# Mutating a nanobody against a DUF1801 protein

The target was a DUF1801 domain-containing protein from Alphaproteobacteria: MSAPPVPEPVARTIARYPAPVATRLMEIRALIFAVAARTEGVGPLTEALKWGEPAYLTEASRSGTTIRLGATRSSPDAAAVLLNCRTSLVESFRAGFADVFAFEGNRAVIMPIAGPLPQAPLILCLRAALTYRRR

The starting binder was a nanobody (VHH): QVQLQESGGGLVQAGGSLRLSCAASGITLSQSLVAWYRQTPGKQRERIAIILSEDGSIYVDSVKGRFTISRDDAKNTMYLQMNSLIPEDTAVYYCNLLSVVDHRLRQFWGRGTQVTVSS

The two are predicted to dock like this:
């Protein structure tokens, strides 16, 4: 796993979720760092809490939009990727993947509860987010 | 510019097989999600197969066990192997790519190829 050690505030936050959700959040976290490392121009990520949730920012490169991890009130038993509702990201994912993920508004991509993480579509979503502001 | 070109459609008797191909130019399949859709007259286009991982694909129930999606990244081509065809499979078949282009998620569609299954 190429992801850095989890900062203590992030680890405490993830640990407060039910174990299946926490495990899925750690899997998505690993994918975020892997995609960033494999995508030119993204550079190092800042990992911190924003609005009380793990957040992944491209502060050094300014290449993307912030990715947050958590769960939604409508689906507390499922891990979610949270994205700025003013971007095209969630709308685009819903148009193509409504049979793979659930969604909440224009802000949340909700992982399936059962089965393996659908990595290929999720990697595309993460790459789009991490390069969203690139010119 | 991105172009997708389907081939391999045509008329086939029930119980027969066809292999559809979709050659891509202007975009690299290895960095894209690949899928096949079909459309019958008067109905919405339906995604029937998608590759989610190296060993994982999802199929709609009506084609499970009969159709296989695959890709050859070296030839920049995706395929749909269609076995045990039935008249209900008659449709226009479209290849579809989803990729990050110009820093946005973009879908690309082929022109479609007609498959007609006679009883």
């Amino acid at each position: 796993m190429s992801a850095p050690p989890v900062p203590e505030p992030v680890a405490r936050t993830i640990a407060r979720y039910p174990a299946p959700v926490a495990t899925r959040l750690m899997e998505i976290r690993a994918l975020i760092f892997a995609v960033a490392a494999r995508t030119e121009g993204v550079g190092p990520l800042t990992e911190a809490l924003k609005w009380g949730e793990p957040a992944y920012l491209t502060e050094a490169s300014r290449s993307g939009t912030t990715i947050r991890l958590g769960a939604t009130r409508s689906s507390p038993d499922a891990a979610a990727v949270l994205l700025n509702c003013r971007t095209s990201l969630v709308e685009s994912f819903r148009a193509g993947f409504a049979d793979v993920f659930a969604f909440e508004g224009n802000r949340a991509v909700i992982m399936p509860i059962a089965g393996p993480l659908p990595q290929a579509p999720l990697i595309l979503c993460l790459r789009a987010a991490l390069t969203y502001r690139r010119r | 510019q991105v172009q997708l070109q389907e081939s391999g459609g045509g008329l086939v008797q029930a119980g027969g097989s066809l292999r559809l191909s979709c050659a891509a130019s202007g975009i690299t399949l290895s960095q894209s999600l690949v899928a096949w859709y079909r459309q019958t007259p008067g109905k919405q286009r339906e995604r029937i197969a998608i590759i989610l991982s190296e060993d994982g694909s999802i199929y709609v129930d009506s084609v499970k066990g009969r159709f296989t999606i695959s890709r050859d990244d070296a030839k920049n081509t995706m395929y749909l192997q269609m076995n045990s065809l039935i008249p209900e499979d008659t449709a226009v078949y479209y290849c579809n790519l989803l990729s990050v282009v110009d820093h946005r998620l973009r879908q690309f569609w082929g022109r479609g190829t007609q498959v007609t299954v006679s009883s």

Residues are numbered sequentially along each chain, not by an antibody scheme. The site examined was a largely helical surface of the target, spanning roughly Ser88 to Val100 and Pro118 to Tyr132, with a mix of hydrophobic, polar and charged side chains.

All structures, and all verdicts on whether a mutation helped, harmed or preserved binding, came from calculation rather than experiment. Each step made one mutation in the template, the best design so far, and was compared with it. The first template was the starting nanobody, which the model could not place reliably on the target.

## Step 1: L105E

Leu105, in the binder's CDR3, had no assignable contacts and was replaced by glutamate. Predicted binding was reduced. The placement remained uncertain, so no contact could explain the loss.

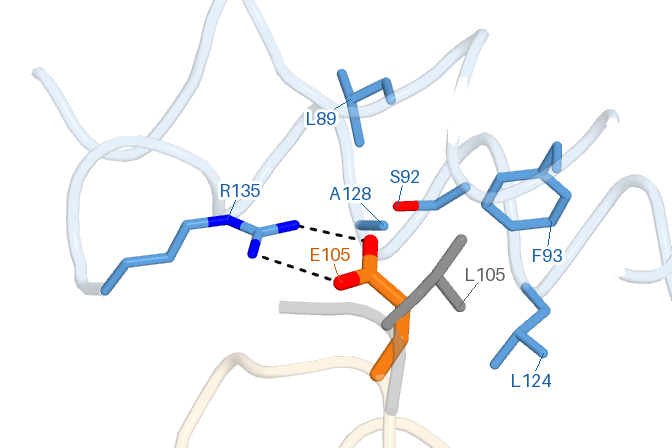
L105E near target Phe93 and Leu124, with the old side chain in gray, the new one in orange and target residues in blue. Here and below, any dashes link polar atoms that lie close in one sampled model; the text follows the consensus of the predictions, so the two can differ.

## Step 2: S53W

Ser53 in CDR2, likewise without known partners, became a bulky tryptophan. The calculation disfavored this mutation. Again there was no trustworthy complex from which to draw a reason.

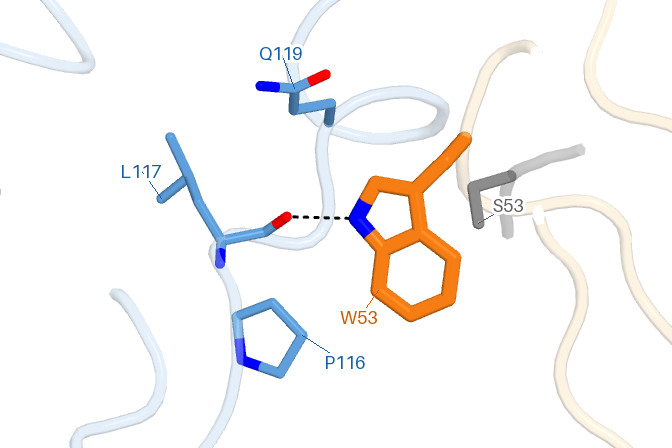
S53W with target Pro116, Leu117 and Gln119.

## Step 3: H103G

His103 in CDR3, whose contacts were also undefined, was changed to glycine. The variant was predicted to bind far more tightly and became the template. It now had a defined position, with Gly103 just grazing target Ala128, Thr131 and Tyr132. So little contact suggested that the benefit came from removing an obstruction or letting the loop bend differently.

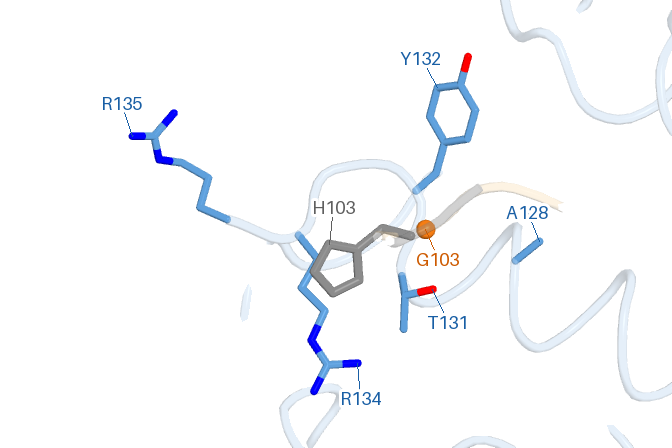
H103G with target Ala128, Thr131 and Tyr132.

## Step 4: L33F

Leu33 in CDR1, which rested against target Phe97, Ala120, Pro121 and Leu124, was enlarged to phenylalanine. Predicted binding fell sharply. The ring kept three of these partners but lost Ala120, and was probably too large for this hydrophobic patch.

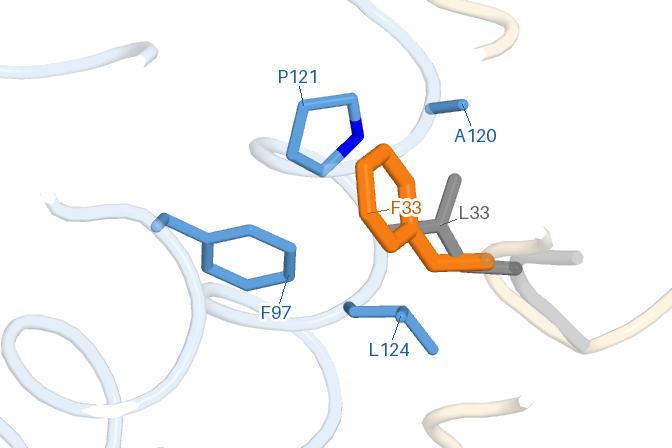
L33F with target Phe97, Ala120, Pro121 and Leu124.

## Step 5: V100L

The binder's Val100, in CDR3, lay against target Leu124, Arg127 and Ala128 and was exchanged for leucine. By the model, this variant was much less likely to bind. It could no longer be positioned reliably, perhaps because the longer side chain fitted poorly against the helix.

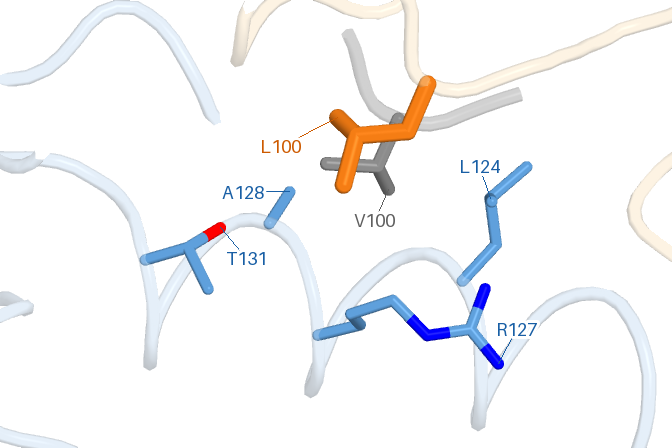
V100L with target Leu124, Arg127 and Ala128.

## Step 6: G103F

Phenylalanine replaced Gly103, which brushed target Ala128, Thr131 and Tyr132. The calculation strongly disfavored it. The placement became uncertain, as might be expected if a ring crowded this spot.

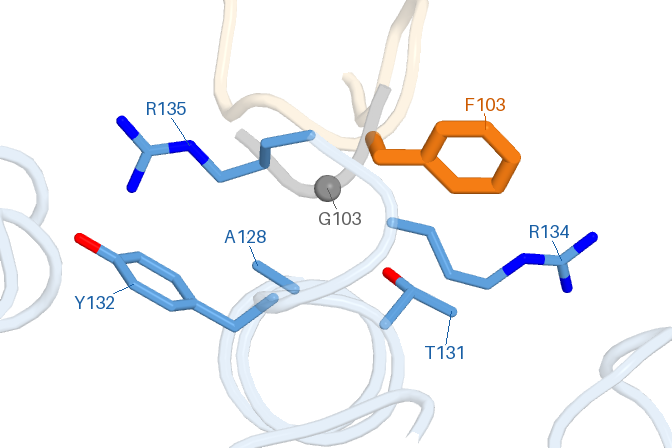
G103F with target Ala128, Thr131 and Tyr132.

## Step 7: G103T

The same lightly touching glycine was changed to threonine, which is small and polar. Predicted binding was greatly reduced. No dependable complex emerged, suggesting that even a modest side chain took up too much room or restricted the backbone.

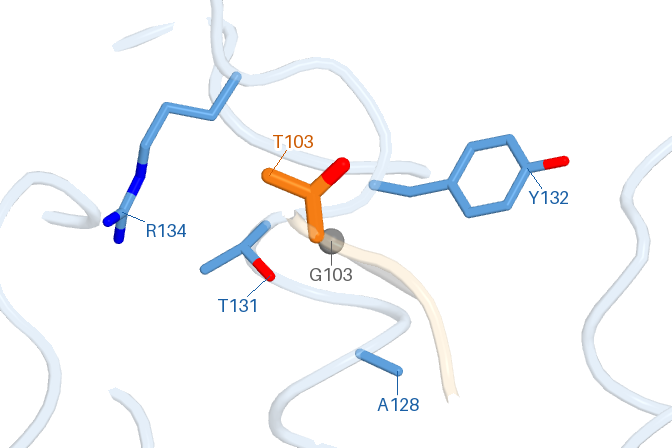
G103T with target Ala128, Thr131 and Tyr132.

## Step 8: G103R

Long, flexible arginine took the place of Gly103 beside target Thr131 and Tyr132. The variant was predicted to bind far more weakly, and its position was unresolved. Repulsion from the target's C-terminal arginines may have contributed, although neutral replacements had also fared badly.

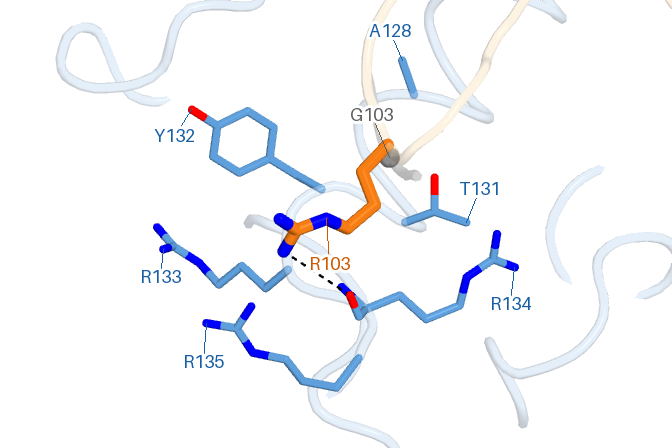
G103R with target Tyr132, Arg133, Arg134 and Arg135.

## Step 9: V100I

Isoleucine, one carbon larger, replaced the binder's Val100 against target Leu124, Arg127 and Ala128. It was heavily disfavored by the calculation. Ile100 still met Arg127 and Ala128 but lost Leu124. The fit seemed to depend on valine's exact size, since isoleucine has the same branching near the backbone.

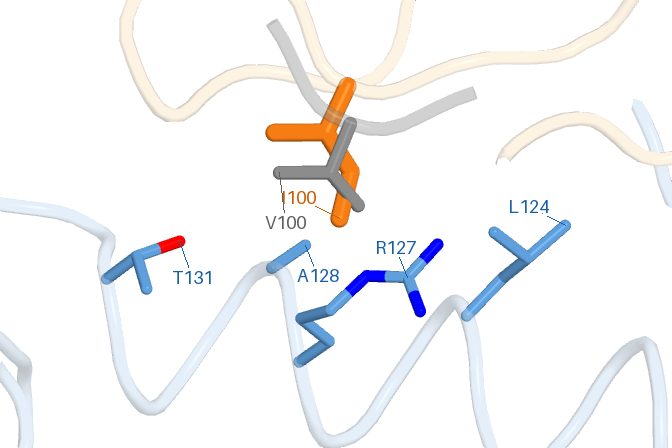
V100I with target Leu124, Arg127 and Ala128.

## Step 10: I58K

Ile58 in CDR2, which had no consistent contact with the target, became lysine. Predicted binding improved, and the mutation joined H103G in the template. Lys58 formed a salt bridge with target Asp99 and a hydrogen bond to its backbone. Binder Leu52 also gained a backbone-to-backbone hydrogen bond with target Gln119. Giving an unused position a polar partner probably helped anchor CDR2.

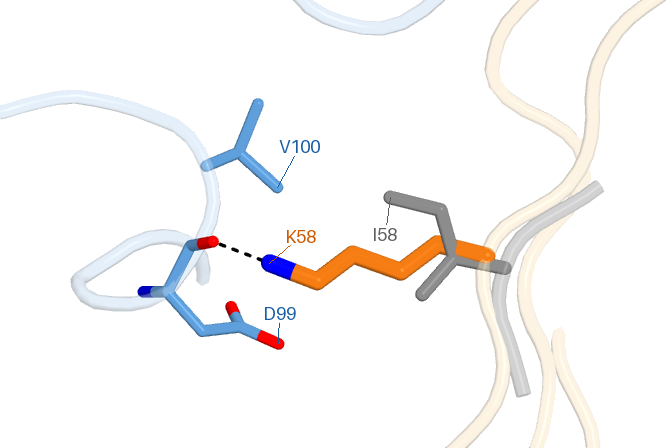
I58K with target Asp99 and Val100.

## Step 11: G103E

Gly103, at the fringe of target Ala128, Thr131 and Tyr132, was mutated to glutamate. The model rated the variant much less likely to bind. Glu103 touched target Thr131 and formed a salt bridge with Arg134, while the backbone of binder Gln31 gained a hydrogen bond to target Arg127. However, binder Val100 lost target Leu124, and binder Arg104 no longer lay against target Tyr132. The new charge pair apparently came at the cost of displacing CDR3.

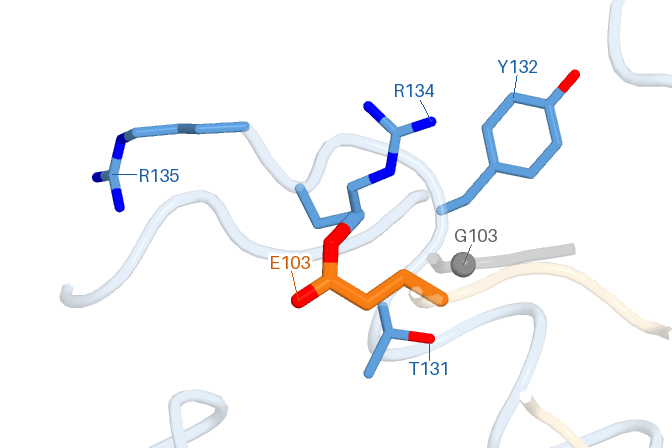
G103E with target Thr131, Tyr132 and Arg134.

## Step 12: G103H

The original histidine was restored in place of Gly103 and its faint contacts, now with Lys58 present. Predicted binding dropped steeply. His103 reached target Arg134 and Arg135 and hydrogen-bonded to the Arg135 backbone, but these contacts evidently did not replace the space or flexibility that glycine seemed to provide.

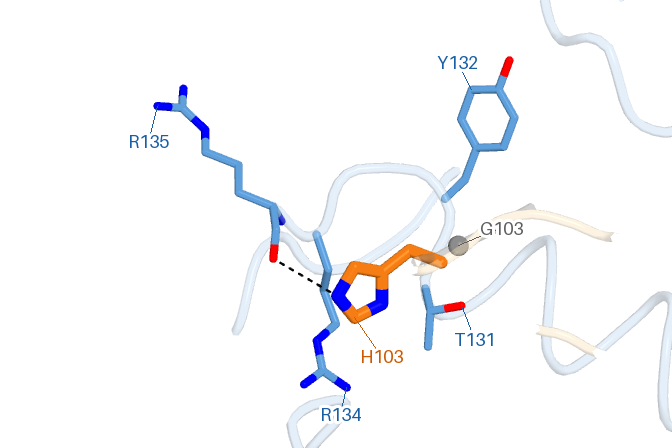
G103H with target Arg134 and Arg135.

## Step 13: Q31W

Gln31 in CDR1, which only skimmed target Leu124 and Arg127, became tryptophan. Predicted binding was essentially unchanged, so the template kept glutamine. Trp31 spread across target Val35, Arg38, Ile123 and Arg127, but binder Arg104 lost both its packing and its hydrogen bond with target Tyr132. The gain and loss may have cancelled.

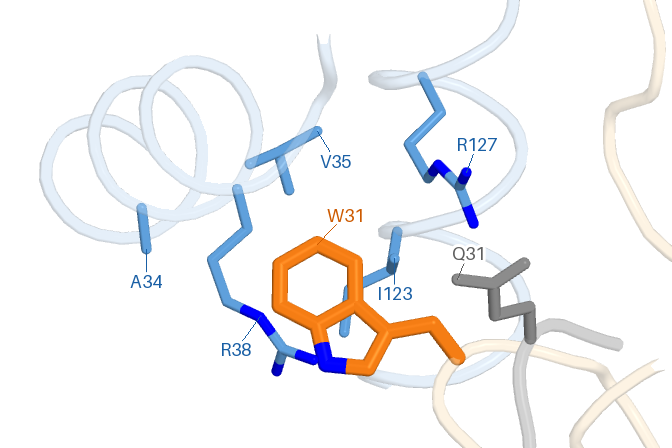
Q31W with target Val35, Arg38, Ile123 and Arg127.

## Step 14: K58H

Histidine replaced Lys58, which held target Asp99 through a salt bridge and a hydrogen bond. The variant was predicted to bind more weakly. His58 made no lasting contact, and binder Leu52 lost its contact with target Val100. Being shorter and mostly uncharged, histidine probably could not engage the aspartate as lysine had.

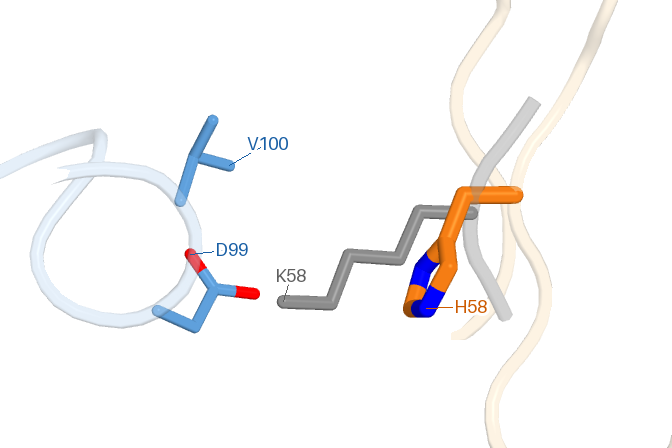
K58H with target Asp99 and Val100.

## Step 15: V100D

The binder's Val100, seated on target Leu124, Arg127 and Ala128, was changed to aspartate. The calculation strongly disfavored the mutation. Asp100 stayed against Arg127 and Ala128 without forming a salt bridge, and lost Leu124. The backbone of binder Gly103 gained a hydrogen bond to target Thr131, but this likely could not offset putting a charge on a partly hydrophobic surface.

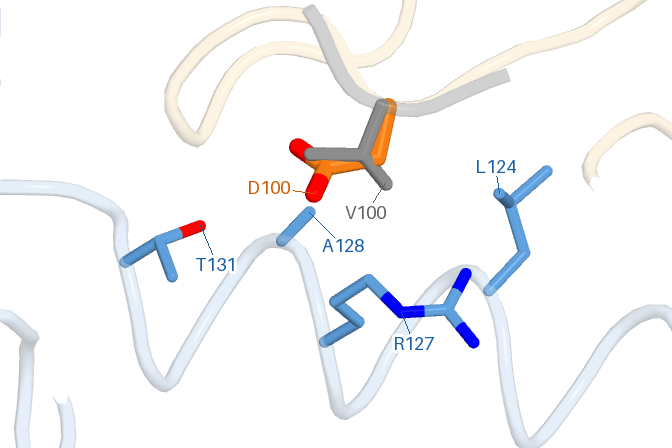
V100D with target Leu124, Arg127 and Ala128.

## Step 16: G103L

Leucine was substituted for Gly103, next to target Ala128, Thr131 and Tyr132. Predicted binding was much reduced, and the nanobody's placement became unreliable. Aliphatic, aromatic, polar and charged residues had now all fared badly here, pointing to a need for glycine's size or backbone freedom.

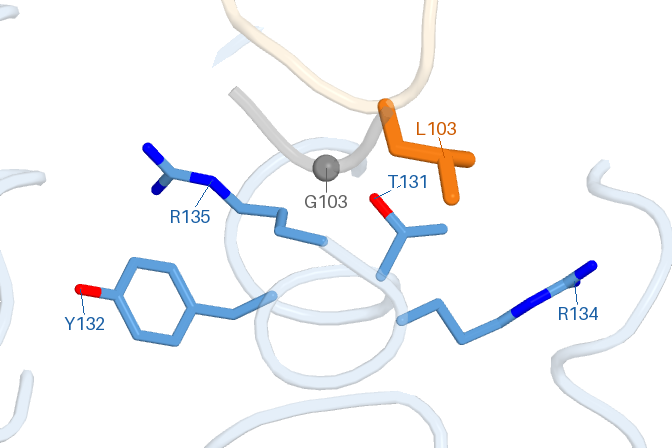
G103L with target Thr131, Tyr132, Arg134 and Arg135.

## Step 17: L33V

Leu33, in contact with target Phe97, Ala120, Pro121 and Leu124, was shortened to valine. This variant was predicted to bind far more tightly and became the template. Val33 kept all four partners, and the contacts changed elsewhere. Framework Arg47 of the binder now met target Asp99, and binder Leu105 reached target Phe97. Binder Leu98 gained target Gly96 while giving up Leu124. The smaller side chain probably let the nanobody settle more closely, consistent with the opposite effect of phenylalanine.

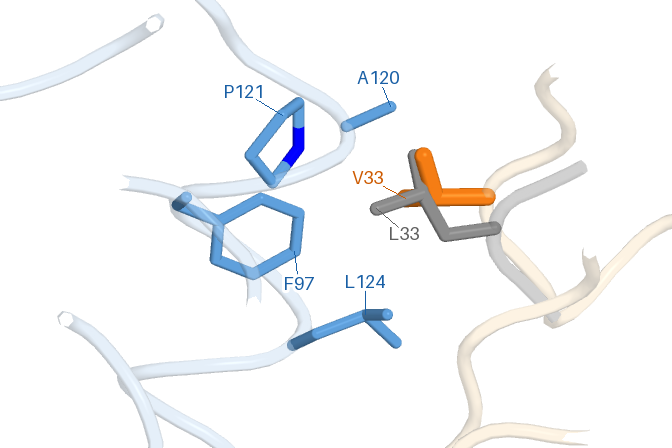
L33V with target Phe97, Ala120, Pro121 and Leu124.

## Step 18: S99D

Ser99 in the binder's CDR3, in marginal contact with target Leu124, became aspartate. Predicted binding stayed about level, and serine was retained. The new aspartate formed a salt bridge with target Arg127, which also gained a hydrogen bond from the backbone of binder Gln31. The cost of stripping water from the charges may have consumed the benefit.

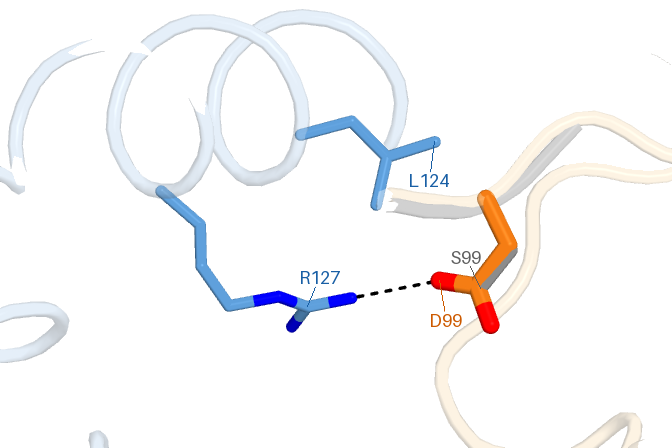
S99D with target Leu124 and Arg127.

## The resulting design

The best design carried H103G, I58K and L33V: QVQLQESGGGLVQAGGSLRLSCAASGITLSQSVVAWYRQTPGKQRERIAIILSEDGSKYVDSVKGRFTISRDDAKNTMYLQMNSLIPEDTAVYYCNLLSVVDGRLRQFWGRGTQVTVSS

It was predicted to bind far more tightly than the starting nanobody, and its interface was modelled with confidence.

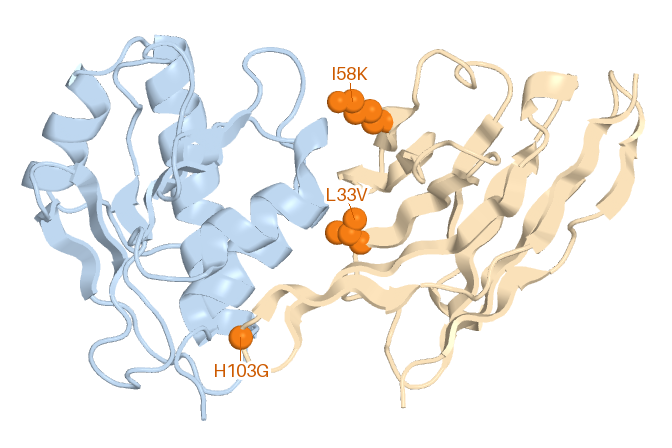
The final complex, with the target in pale blue, the binder in pale orange and the mutated side chains as orange spheres.

## What the predictions favor for this target

The predictions favor a closely fitted hydrophobic center around target Phe97, Pro121 and Leu124. Binder Val33 touched all three, while Ile50, Leu98 and Leu105 also covered Phe97. Binder Leu52 lay against target Val100, Pro118 and Pro121 and made backbone hydrogen bonds with Gln119 and Ala120. Valine was the best residue tried at binder positions 33 and 100, and glycine at position 103.

At the edges, the calculations favor long, basic side chains. Binder Arg47 held the final salt bridge to target Asp99, Lys58 hydrogen-bonded to that aspartate's backbone, and Arg104 engaged target Tyr132. Of these binder positions, only 58 was varied.

The changes to avoid, by the model, are larger residues at binder positions 33 and 100, an acid at 100 or 105, tryptophan at 53, and any side chain at 103. Extra contacts with target Arg127, Arg134 or Arg135 brought no predicted gain in themselves, so a new interaction should be weighed against the packing it may disturb.